The starting design was a 64-residue helical minibinder that sat with its second helix against the thiol:disulfide interchange protein DsbA of Pseudomonas syringae pv. tomato.

Target sequence: AEPIESGKQYVELTSAVPVAVPGKIEVIELFWYGCPHCYAFEPTINPWVEKLPSDVNFVRIPAMFGGPWDAHGQLFITLDTMGVEHKVHAAVFEAIQKGGKRLTDKNDMADFVATQGVNKDDFLKTFDSFAVKGKIAQYKELAKKYEVTGVPTMIVNGKYRFDLGSAGGPEKTLQVADQLIDKERAAAKAAK

Starting binder sequence: MITLEEVFSEEEAEEVKRKYKEYKKMRKKGIDADSAVNYVAFDLDADDEQREVIREYYQEKEAQ

Computed backbone of the complex, before any changes:
Amino acid sequence: AEPIESGKQYVELTSAVPVAVPGKIEVIELFWYGCPHCYAFEPTINPWVEKLPSDVNFVRIPAMFGGPWDAHGQLFITLDTMGVEHKVHAAVFEAIQKGGKRLTDKNDMADFVATQGVNKDDFLKTFDSFAVKGKIAQYKELAKKYEVTGVPTMIVNGKYRFDLGSAGGPEKTLQVADQLIDKERAAAKAAK
Amino acid sequence: MITLEEVFSEEEAEEVKRKYKEYKKMRKKGIDADSAVNYVAFDLDADDEQREVIREYYQEKEAQ
Repeated sequence: AEPIESGKQYVELTSAVPVAVPGKIEVIELFWYGCPHCYAFEPTINPWVEKLPSDVNFVRIPAMFGGPWDAHGQLFITLDTMGVEHKVHAAVFEAIQKGGKRLTDKNDMADFVATQGVNKDDFLKTFDSFAVKGKIAQYKELAKKYEVTGVPTMIVNGKYRFDLGSAGGPEKTLQVADQLIDKERAAAKAAK
Repeated sequence: MITLEEVFSEEEAEEVKRKYKEYKKMRKKGIDADSAVNYVAFDLDADDEQREVIREYYQEKEAQ
């Protein structure tokens, strides 16, 4: 694999952001269900996520830059809070990207997720909960700390940011992620 | 080069022109051009061809 270099395939964040699970290497994908590039990245990133070792914590976070971004962010956060987003992730993407469903209205969202086996009333209650509202605020703050300007964007260990453009495409993006994971794993060993 | 009026109704084309302000606000906040175009395109329920015409139109305006 081509060696990676700060300022080329990835950049270092101004200030490191603490990871959510101490002791694990954190990999974040910032995404938007309405993003064509995010949708196109799914066939490449999903198999990679499935093969990640147990010392890596992979987390998807919605980018919420206003309007439909925020509506879809709340949809994601609600499903994730209910523990079911992983089960319906592909279906939501497909509905929005190819199925002609906007899914920006709470009731349209509830009707759709019901077709996917998610309890409609539980979805609506969770959607309006303080837990979801708190996560929305938290993720908006994280996106600022990660200095995110677009999606999909990858963050490794709250230190490194890269995207499809800087890395050179979907497959190379995951090669950059693998090298940064290896770097952080080695650094954690040395610090012991 | 395909113009807005070739892929949008007159009313929709005027809406694209008005939404350039939203595009610029996003750009000034540091959001990249692709994400800002996709926001507008999604908001207008634009298809792929319409999205690319919006992108070209905004890129030309931004270059001025």

All structures and outcomes here reflect a model's prediction of the interface, not a laboratory measurement.

On binder helix 2, F42 nestled among target W32, P68, H72, R102 and T104. Binder S35 and Y39 leaned on target W69, while binder N38 and R51 met target P36. In the loop before helix 2, I31 touched target F65, and D32 shared a backbone hydrogen bond with target T149. This design was the initial baseline.

The first substitution, D45K, was predicted to be neutral. The loop aspartate had only grazed target R102, whereas lysine lay against it and hydrogen-bonded to the backbone of target G100. The added contacts brought no advantage, and the variant was not kept.

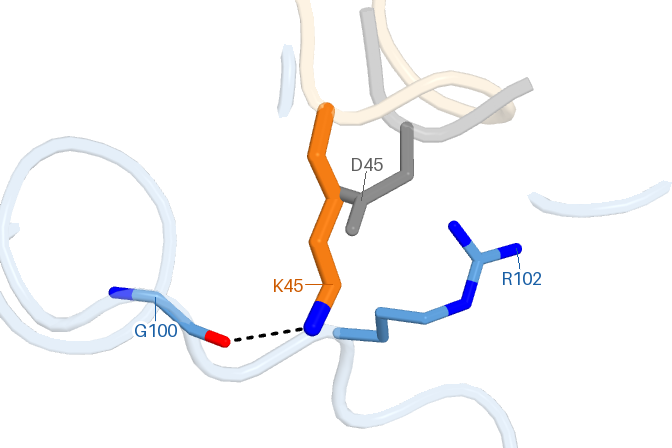
D45K near target G100 and R102, with the old side chain gray, the new one orange and target residues blue. Only one of the repeated predictions is pictured each time, with dashes for its possible hydrogen bonds; the text goes by what most predictions agree on, which may be fewer bonds.

The loop variant D32S ranked worse. Its backbone bond to target T149 survived, and target W69 lost binder S35 but gained binder M26. The local contacts did not explain the decline.

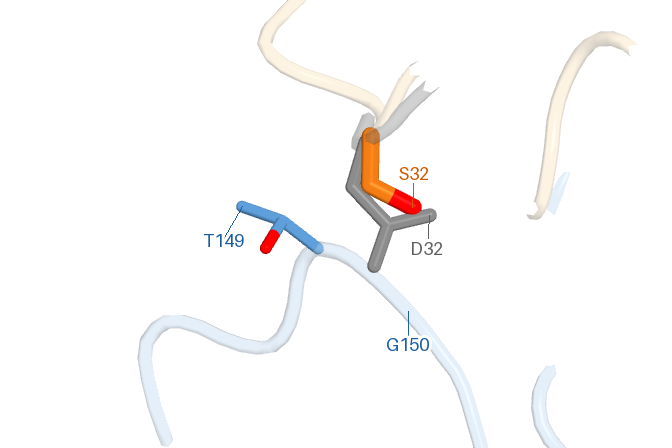
D32S beside target T149 and G150.

Together, S35Q, N38Y, Y39V and D43E ranked level with the baseline. Q35 left target W69 for target G150 and V151, and the bulky Y38 reached beyond target P36 to W32, C35 and H37. V39 kept tyrosine's partners, target P68 and W69, while E43 remained peripheral. A broader footprint was not enough.

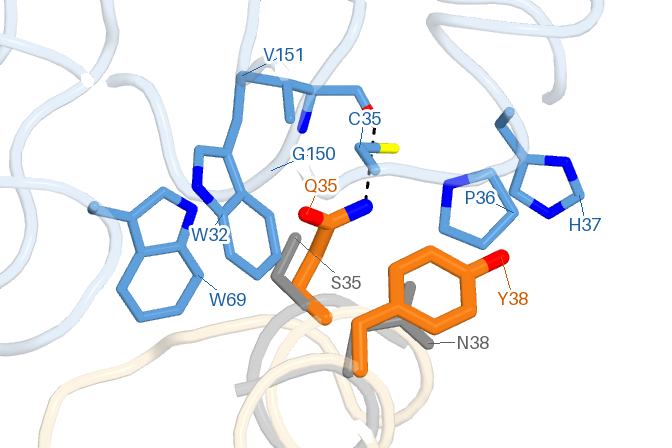
S35Q and N38Y among target W32, C35, P36, H37, W69, G150 and V151.

The combination of D32S, N38A and R51Y was predicted to be neutral. Alanine largely withdrew from target P36, which Y51 touched as arginine had. New hydrogen bonds from binder D34 to target H37 and from binder S35 to the target V151 backbone may have offset the cost of D32S.

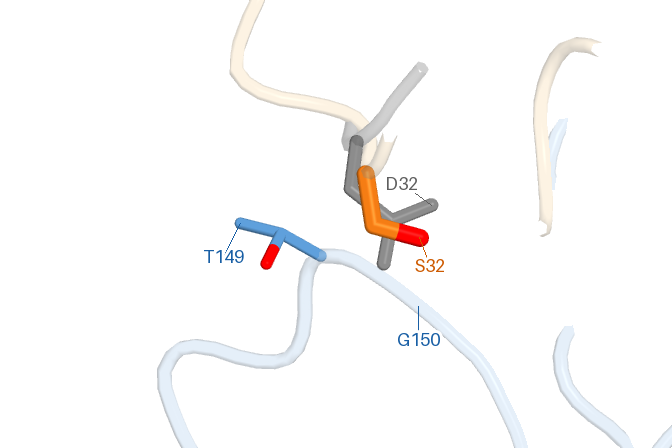
D32S with target T149 and G150.

Y39N, on helix 2, was predicted to be strongly beneficial and became the baseline. Tyrosine had rested against target P68 and W69, whereas asparagine hydrogen-bonded to that tryptophan. Because this substitution came alone, the gain belonged to it. A compact amide, able to accept a hydrogen bond from the indole NH, probably suited the site better than a large ring.

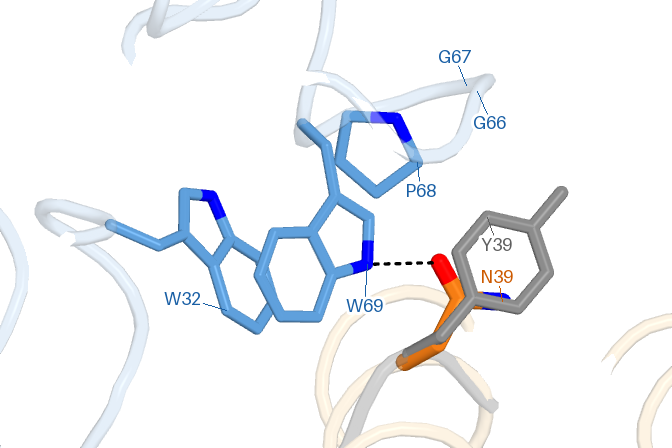
Y39N amid target W32, G66, G67, P68 and W69.

On this background, D32S was inferior by the score. Serine added a hydrogen bond to the backbone of target T149, but binder N38 lost contact with target P36. An extra bond thus did not guarantee a better interface.

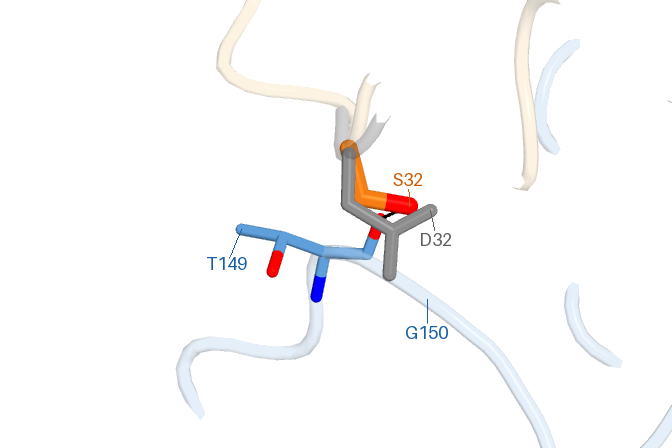
D32S next to target T149 and G150.

A variant carrying K28R, K29R and N38A ranked about the same as the baseline. On helix 1, position 28 stayed clear of the target, while R29 gained a hydrogen bond to the backbone of target F65. Alanine again loosened the contact with target P36.

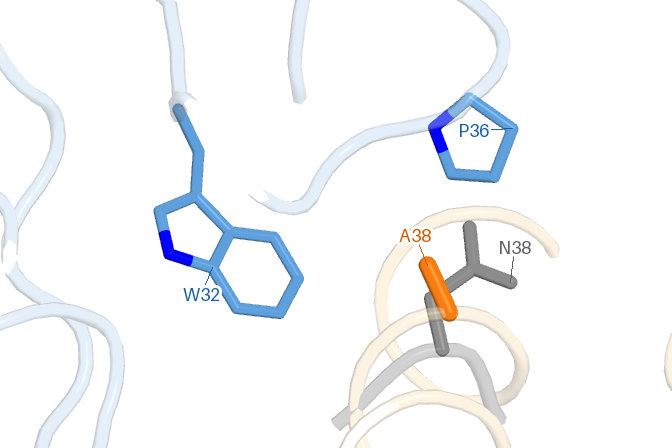
N38A near target W32 and P36.

With M26F, N38A and R51F, the design was expected to be a stronger binder, and all three were carried forward. Methionine had only brushed target F65 and W69, but F26 settled against both. A38 shifted its contact from target P36 to W32, and F51 covered target H37 as well as P36. The phenylalanines plausibly matched these ring-rich surfaces, although no substitution could be credited separately.

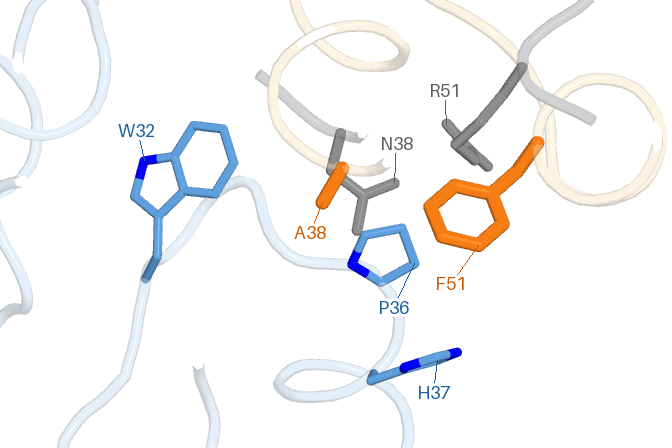
N38A and R51F with target W32, P36 and H37.

The set I31Y, D32N, N39F and F51H ranked far worse. Y31 added contact with target T149, and N32 preserved the backbone bond there. However, F39 could not hydrogen-bond to target W69, and H51 lost target H37. Restoring a ring at position 39 was a likely culprit, given the earlier effect of Y39N.

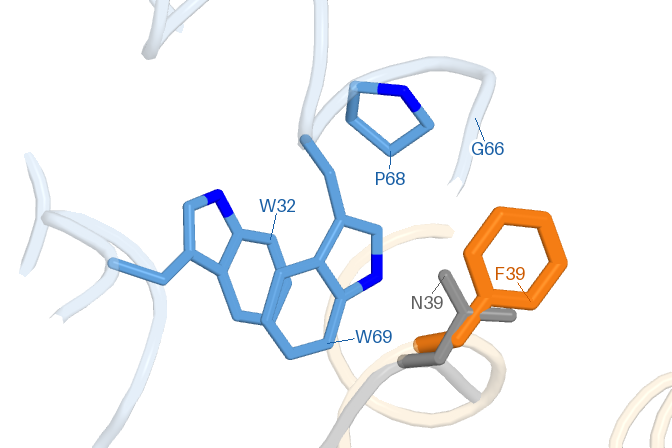
N39F among target W32, G66, P68 and W69.

Combining I2V, D32S, D34S and D47N left the ranking essentially unchanged. Positions 2 and 47 made no lasting target contact before or after. S32 removed a negative charge near target D163, and S34 hydrogen-bonded to target H37, which aspartate had simply touched. Although chemically reasonable, these substitutions were not retained.

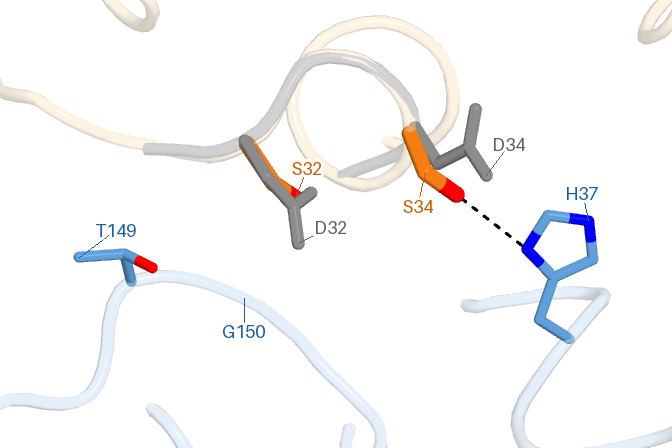
D32S and D34S beside target H37, T149 and G150.

The variant with K24L, K29R, D34S and D43L was predicted to be strongly deleterious. L24 and R29 lay off the interface, and S34 again bonded to target H37. L43 exchanged a salt bridge with target R102 for contact with target P68, while binder F26 disengaged from target F65 and W69. Either loss could have contributed.

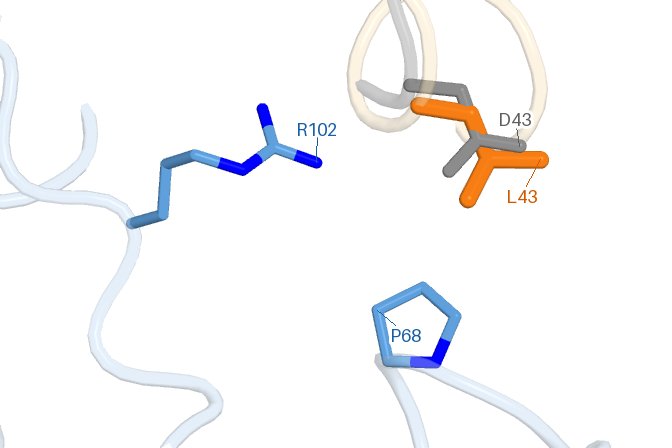
D43L near target P68 and R102.

D32S, D43K, D48A and R55L together were expected to give a much weaker binder. S32 kept its backbone bond, and position 55 remained out of contact. The salt bridges from D43 to target R102 and from D48 to target K98 disappeared, with K43 lying against target P68 instead. Binder F51 also came away from target P36 and H37.

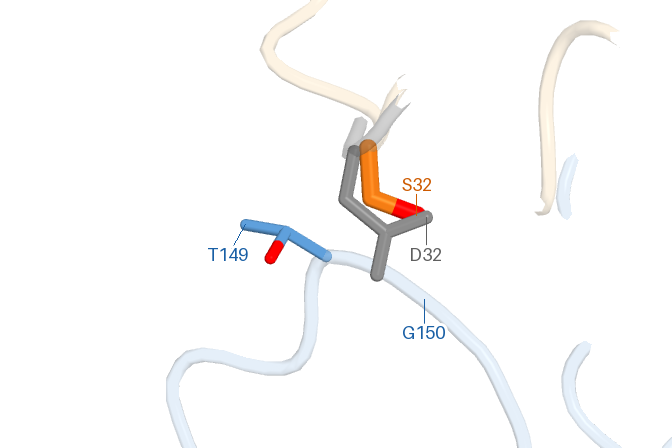
D32S alongside target T149 and G150.

The set D34S, V37A, D43Y and D48A was superior by the score and became the baseline. The same salt bridges vanished, so they were evidently dispensable in this setting. Y43 rested on target P68 and held target R102 through a backbone hydrogen bond. Binder S34 and E52 both hydrogen-bonded to target H37, while A37 and A48 made no lasting contact. Here F26 and F51 both stayed seated, which may have separated this variant from the preceding two.

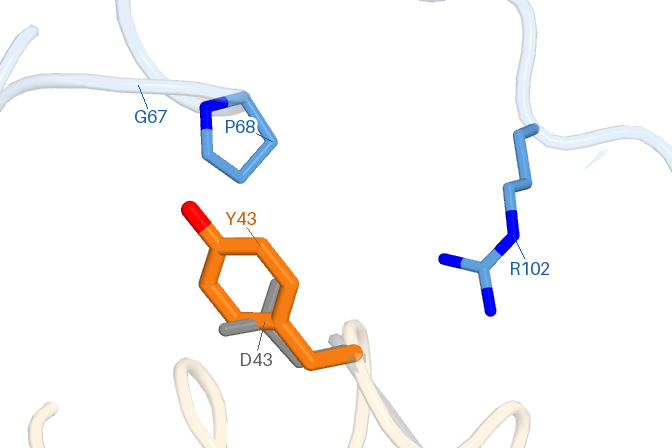
D43Y with target G67, P68 and R102.

A variant combining D32S, A38S, F51Y and E52D ranked far worse. Y51 gained a hydrogen bond to target H37, but the shorter D52 lost one. S32 retained only the backbone bond to target T149, and position 38 stayed marginal. Binder F26 also parted from target F65, and binder N39 fitted less closely against target W69, so the damage may have been distributed.

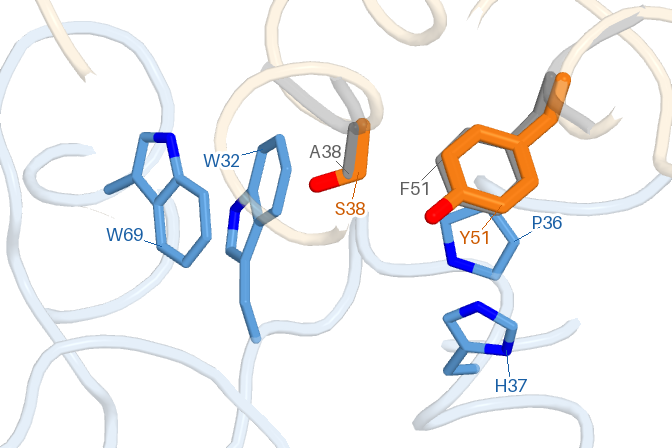
F51Y and A38S among target W32, P36, H37 and W69.

L44Y, on helix 2, was predicted to be neutral and was not adopted. Leucine and tyrosine alike only skimmed target R102, which suggested that the ring had little to engage.

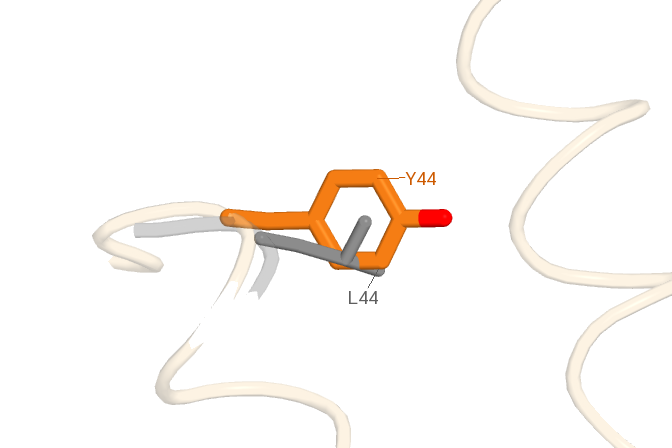
L44Y, with no target residue close enough to be drawn.

The best design therefore carried M26F, D34S, V37A, N38A, Y39N, D43Y, D48A and R51F. It ranked far better than the start, and its interface was predicted with confidence.

Final binder sequence: MITLEEVFSEEEAEEVKRKYKEYKKFRKKGIDASSAAANVAFYLDADAEQFEVIREYYQEKEAQ

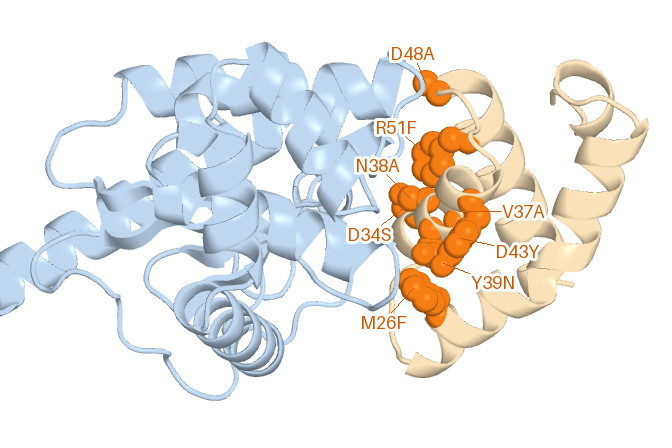
The final complex, with the target pale blue, the binder pale orange and side chains that differ from the start as orange spheres.

Overall, the predictions favored aromatic packing interspersed with well-placed hydrogen bonds. Binder F42, never varied, occupied the site between target W32, P68, H72, R102 and T104. Around it, the favored rings were F26 against target F65 and W69, Y43 against target P68, and F51 against target P36 and H37, although each arrived with other substitutions. The clearest preference was for a small polar asparagine at binder position 39, bonded to target W69. Binder S34 and E52 supplied polar partners for target H37, binder S35 bonded to the target V151 backbone, and alanine sufficed at position 38.

The predictions also favored keeping binder D32 despite its proximity to target D163, since serine alone ranked worse there on both earlier backgrounds. They argued against a large ring at position 39 and against combinations that unseated F26 or F51, and they gave no reward for the extra peripheral contacts made by lysine at position 45.